The target is a multidrug efflux protein from Bacteroidales, possibly a single domain of it.

Target sequence: MLHSGGAGNVIVPTEKAGALVIPQAATFEVQDKVFAYKVVDGKAQSAPVQVTRVNGGQEYIVESGLQPGDVIVAEGVGLLREGTEIKTINGE

Starting binder sequence: SLVVMRLNSPVDVSIAYFRGLSPEEIERKSREFIRRTLERLRREGYDISKLKVRSFLFPEPDGVRLSVIVRPEGSEFEREPAFPVNN

Predicted starting complex, target first:
Amino acid sequence: MLHSGGAGNVIVPTEKAGALVIPQAATFEVQDKVFAYKVVDGKAQSAPVQVTRVNGGQEYIVESGLQPGDVIVAEGVGLLREGTEIKTINGE
Amino acid sequence: SLVVMRLNSPVDVSIAYFRGLSPEEIERKSREFIRRTLERLRREGYDISKLKVRSFLFPEPDGVRLSVIVRPEGSEFEREPAFPVNN
Repeated sequence: MLHSGGAGNVIVPTEKAGALVIPQAATFEVQDKVFAYKVVDGKAQSAPVQVTRVNGGQEYIVESGLQPGDVIVAEGVGLLREGTEIKTINGE
Repeated sequence: SLVVMRLNSPVDVSIAYFRGLSPEEIERKSREFIRRTLERLRREGYDISKLKVRSFLFPEPDGVRLSVIVRPEGSEFEREPAFPVNN
């Protein structure tokens, strides 16, 4: 157990893997749950996410629901529904 | 219009907890913690000029949590325009 001390404070080093920051615009709510769209096999796939607001509510830290390497829709979520086919300029 | 983005792994995530500190002390301690984090990464062999640092403060029941997230510079280059195909 590592312990660092000082007057009126305790600093305990803990590390959590995979902290991801996404724009608020990448999320949408359904019945009090927050979702993002992943792009899987060229299609929109909704994924529930657990998030914490940062940067004045303009961004979220993702606590769970997304992984490094995922591709998500960052803008234009309102144009989509589950299974919408998505093309990029270079790869579609 | 759509924009997609690829989510990249951070190089480092470091967390500090502060209790019983004034806002001014939290600011000072936060800067110290960030500086120490970058110095540690430099000693571990990272070229810190190619890293981007973000830090966030979160309320906790008995204090404040600082999260420092270090990423490769240029993560925004993985955003690209996209188009829905609706038939």

All structures and binding effects described here are computed predictions, not measurements.

## Mutant 1: F77N

If the starting binder acquires F77N, which way does predicted binding move?

Result: Upward, most likely. The binder's loop residue Phe77 has no steady target contact, whereas Asn77 hydrogen-bonds to the backbone of target Val21. That new polar link may explain the gain, though contacts also shift elsewhere. This mutant becomes the incumbent, the best design so far.

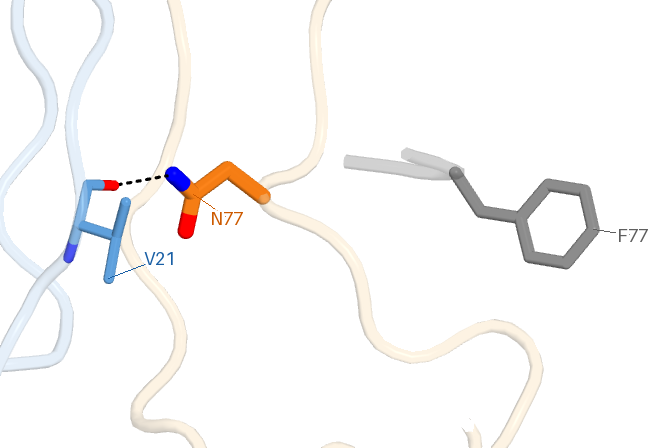
F77N near target Val21, with the old binder laid onto the new pose: old side chain gray, new one orange, target residues blue. The close-ups each come from a single predicted structure, whose polar contacts are dashed; the text goes by what most predictions agree on, which may be fewer bonds.

## Mutant 2: P81T

How does P81T compare with the incumbent in predicted affinity?

Result: It far outperforms it. Both proline and threonine, in the binder's fifth strand, rest against target Ile89, so the explanation may lie in the backbone. Proline lacks an amide hydrogen and fits strands poorly, while threonine favors them. The edit is carried forward.

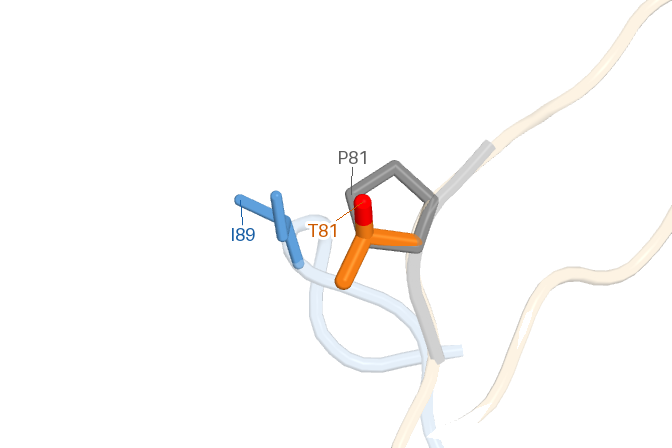
P81T beside target Ile89.

## Mutant 3: T81F

Would T81F be a step backward?

Result: Yes, predicted binding worsens sharply. Thr81 touches target Ile89, but the phenylalanine mutant cannot be placed reliably on the target, so its contacts are unknown. The ring may be too bulky here. Thr81 stays.

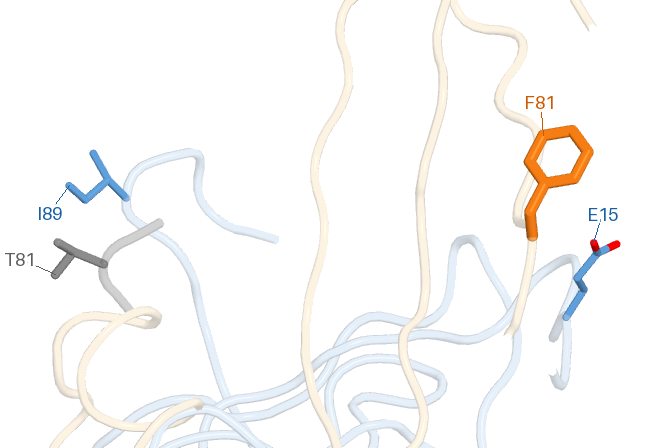
T81F laid onto the earlier design's pose, with target Glu15 and Ile89.

## Mutant 4: L7Y

What consequence does L7Y have for binding?

Result: Predicted binding becomes much weaker. Leu7, in the binder's first strand, nestles among target Leu20, Ile22, Leu66, Asp70 and Ile72. Tyrosine keeps the backbone hydrogen bonds and the Leu20 contact, but trades the other neighbors for target Gln67 and Pro68. This largely hydrophobic pocket seems unable to hold the larger, more polar ring. Leu7 stays.

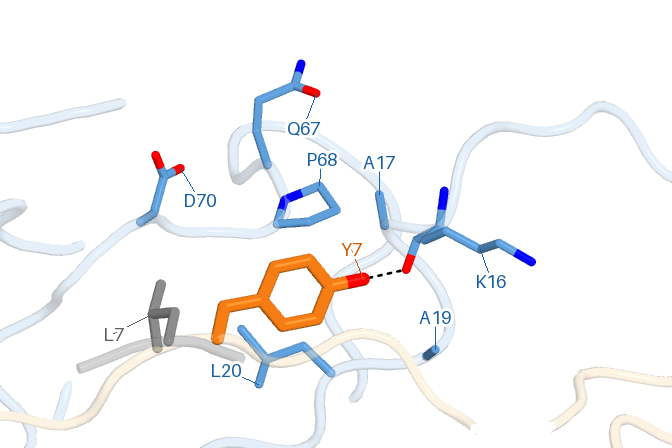
L7Y with target residues including Leu20, Gln67, Pro68 and Asp70.

## Mutant 5: L21Y

Would L21Y make the binder better?

Result: Probably not; predicted binding looks unchanged. The binder's loop residue Leu21 lies against target Gly8, and tyrosine lies against Asn9 instead. Exchanging one loop contact for another apparently matters little. The edit is not adopted.

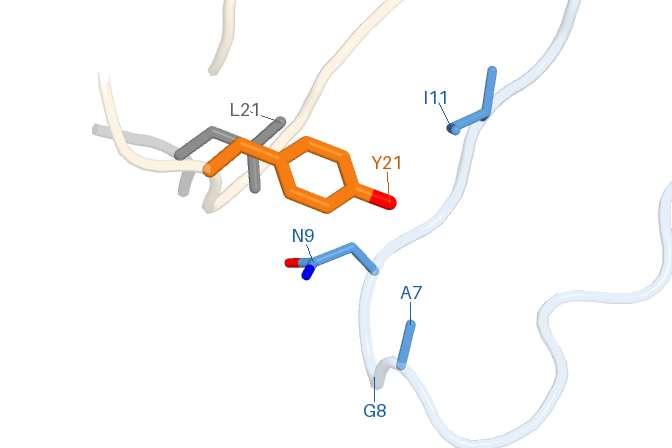
L21Y near target Gly8, Asn9 and Ile11.

## Mutant 6: M5Y

How does M5Y rate as a change to binding?

Result: Harmful, by prediction. Met5, in the binder's first strand, contacts target Pro23, Ile72 and Ala74. Tyrosine preserves the backbone hydrogen bond to Ile72 but no longer packs against that residue. A flexible chain probably follows this nonpolar surface better than a rigid ring. Met5 stays.

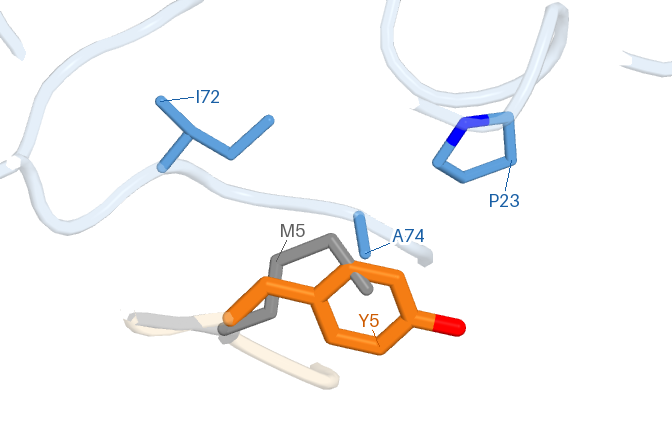
M5Y with target Pro23, Ile72 and Ala74.

## Mutant 7: Y17H

If the incumbent acquires Y17H, where does predicted binding go?

Result: Steeply downward, most likely. Tyrosine and histidine, in the binder's second strand, both only graze target Val10 and Ile11, so the contacts do not explain the drop. Tyr17, which stays, may help support the binder's own fold.

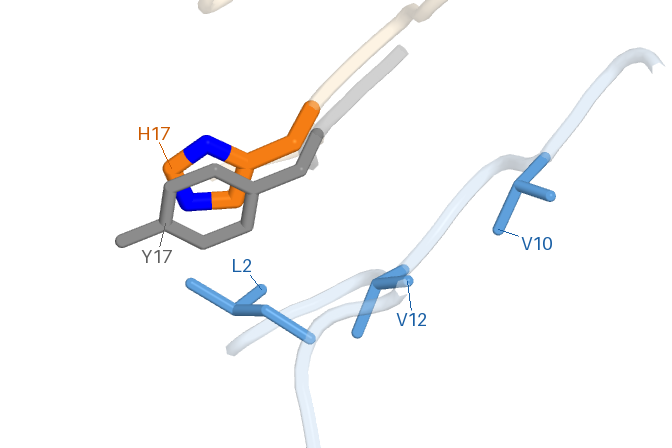
Y17H near target Leu2, Val10 and Val12.

## Mutant 8: V13Y

How does V13Y measure up to the incumbent in predicted affinity?

Result: It falls far short. Val13, in the binder's second strand, forms a backbone hydrogen bond with target Lys16 and touches Ala19 and Ile61. Tyrosine retains all of this and also leans on Lys16, leaving no clear cause for the loss. The edit is discarded.

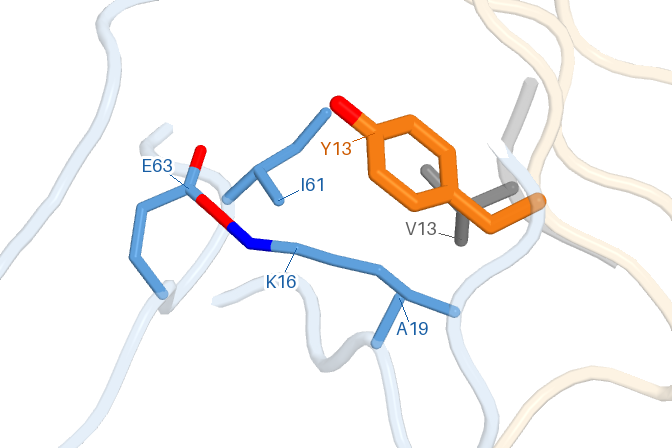
V13Y with target Lys16, Ala19, Ile61 and Glu63.

## Mutant 9: V85L

Would V85L set the binder back?

Result: Yes, modelled binding worsens. In the binder's closing loop, both residues form a backbone hydrogen bond with target Glu85 and sit against Glu85 and Lys87. With contacts unchanged, one possibility is that valine's beta-branching better holds the backbone extended. Val85 stays.

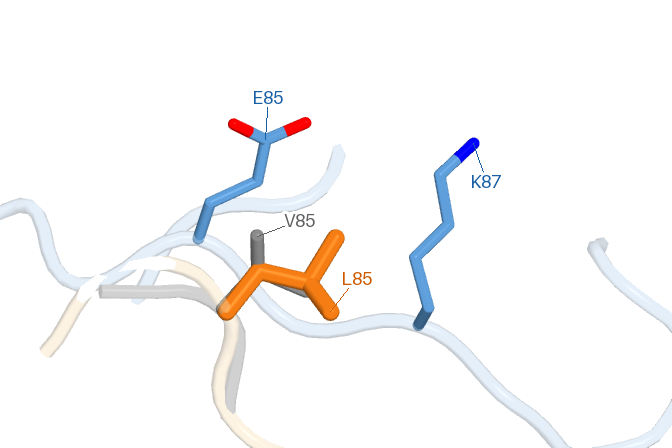
V85L beside target Glu85 and Lys87.

## Mutant 10: R65K

What does R65K do to binding?

Result: Predicted binding becomes weaker. Arg65, in the binder's fourth strand, hydrogen-bonds to the backbone of target Arg53, and so does lysine. Arginine's broad guanidinium group may make that bond more securely, although neighboring contacts also change. Arg65 stays.

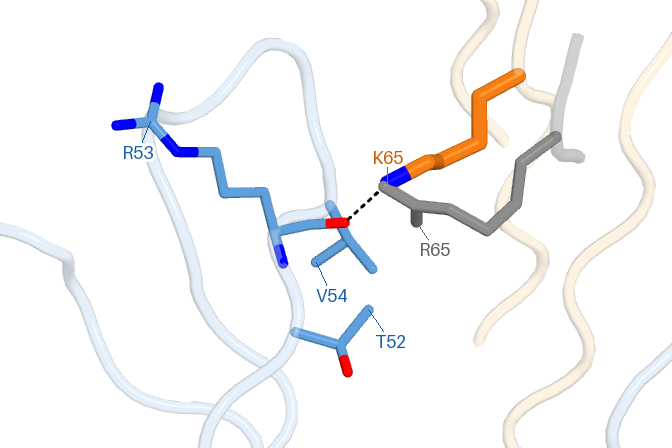
R65K with target Thr52, Arg53 and Val54.

## Mutant 11: F58D

Would F58D improve the binder?

Result: Probably, yes; predicted binding strengthens. Phe58, in the binder's third strand, rests against target Arg53 and Gly56. Aspartate instead touches target Val54 and hydrogen-bonds to the backbone of Asn55 and Gly56. A carboxylate can accept bonds from the loop's amide groups, which plausibly outweighs losing the ring. This mutant becomes the incumbent.

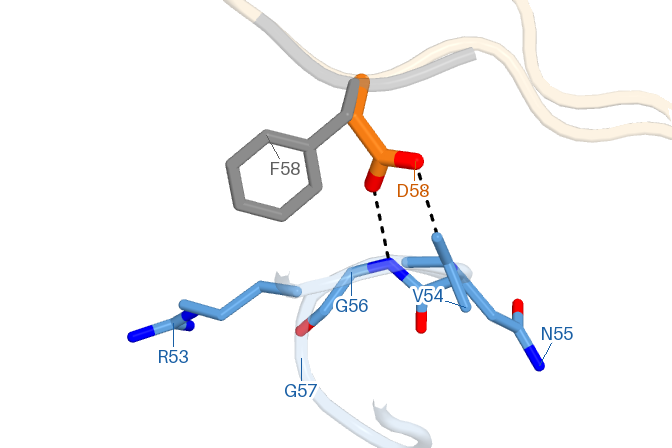
F58D beside the target stretch from Arg53 to Gly57.

## Mutant 12: R71G

How should R71G be rated for binding?

Result: Harmful, according to the prediction. Neither the incumbent's Arg71 nor glycine holds a steady target contact, so the effect is probably indirect. Glycine's flexibility may loosen the binder's fourth strand. Arg71 stays.

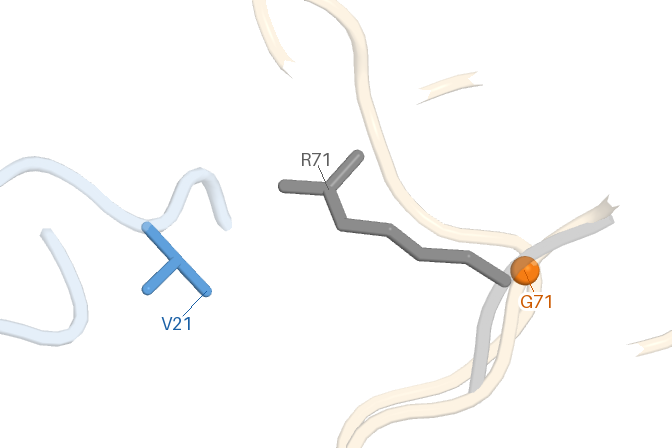
R71G near target Val21.

## Mutant 13: E80N

With E80N added to the incumbent, which way does predicted binding move?

Result: Probably nowhere; it stays flat. Glu80, in the binder's fifth strand, touches target Thr88 and hydrogen-bonds to Asn90. Asparagine sustains neither interaction, suggesting that they contribute little. The incumbent stands.

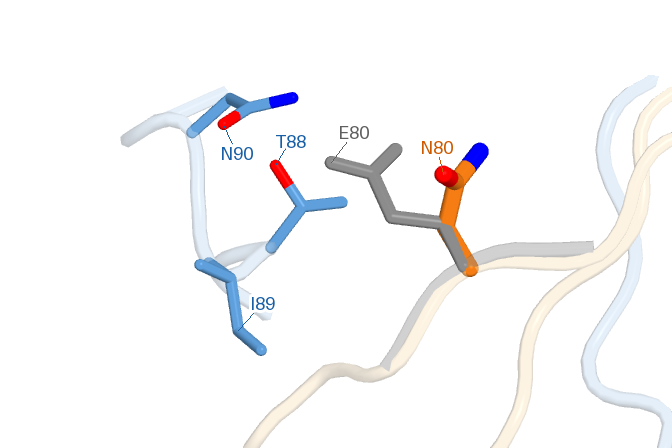
E80N with target Thr88, Ile89 and Asn90.

## Mutant 14: E80D

How does E80D compare with the incumbent in expected affinity?

Result: It matches it closely. Aspartate keeps the charge but is shorter, losing the bond to target Asn90 and only brushing Thr88. Together with the asparagine mutant, this suggests that neither reach nor charge is critical here. Glu80 stays.

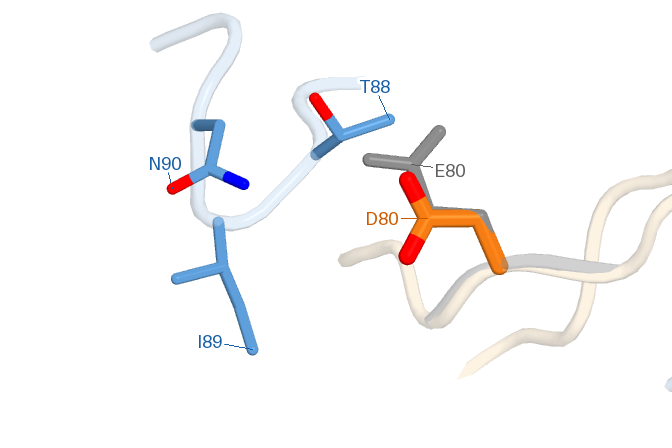
E80D with target Thr88, Ile89 and Asn90.

## Mutant 15: V13Y

Would V13Y be a step backward now that the binder carries Asp58?

Result: No, in predicted binding it is more like standing still. Tyrosine keeps Val13's contact with target Ala19 and adds Ile61, but loses the backbone hydrogen bond to Lys16. The contacts do not explain why the earlier large penalty disappears; the edit's effect may depend on the rest of the binder. Val13 stays.

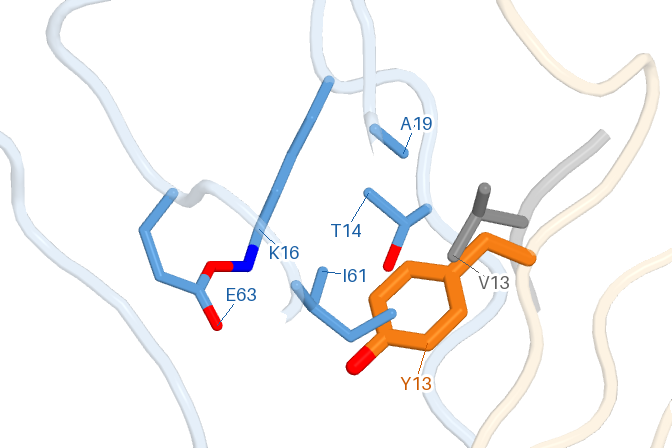
V13Y with target Thr14, Lys16, Ala19, Ile61 and Glu63.

## Mutant 16: L2V

What effect does L2V have on binding?

Result: Essentially none is predicted. Leu2, in the binder's first strand, contacts target Gly76, Leu79, Leu80 and Ile86. The shorter valine gives up Ile86 but apparently still covers enough of this hydrophobic patch. The edit is not adopted.

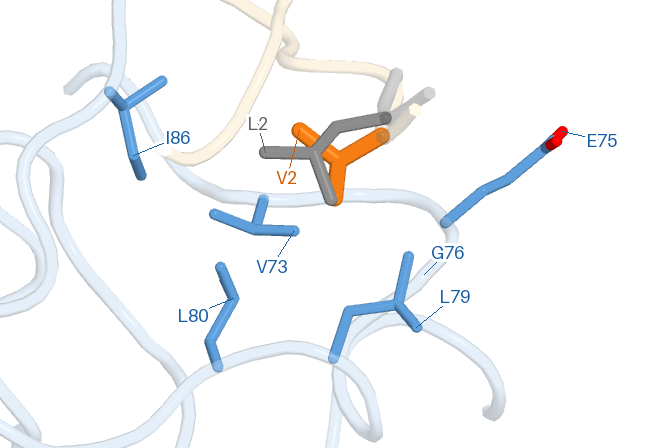
L2V with target residues including Gly76, Leu79, Leu80 and Ile86.

## The overall best design

The best design carries F58D/F77N/P81T and is predicted to bind far better than the starting binder, with a confidently modelled interface.

Final binder sequence: SLVVMRLNSPVDVSIAYFRGLSPEEIERKSREFIRRTLERLRREGYDISKLKVRSFLDPEPDGVRLSVIVRPEGSENERETAFPVNN

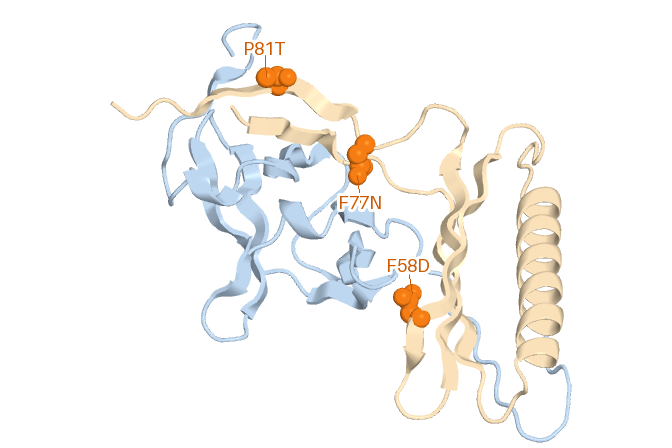
The whole final complex, with the target pale blue, the binder pale orange and side chains that differ from the start as orange spheres.

## What this target wants

The predictions favor a binder that pairs backbone to backbone with the target. The binder's first strand runs along target Gly69 to Glu75, binder Val13 and Ile15 bond to target Lys16 and Thr14, and binder Phe83 and Val85 bond to target Lys87 and Glu85.

Along the first strand, they favor nonaromatic, hydrophobic side chains: Leu7 in the pocket around target Leu20, Ile22, Leu66 and Ile72, Met5 against target Pro23 and Ile72, and leucine or valine at binder position 2. Where target backbone is available, they favor polar partners, namely binder Asp58, Arg65 and Asn77, although Asn77's bond is not evident in the final model. Threonine does best among the residues tried at binder position 81, and valine is preferred to leucine at 85.

The edits to avoid, by these predictions, are tyrosine at binder positions 5 and 7, phenylalanine at 81, histidine at 17, lysine at 65 and glycine at 71. Tyrosine at 13 is neutral at best, while positions 21 and 80 tolerate the replacements tried.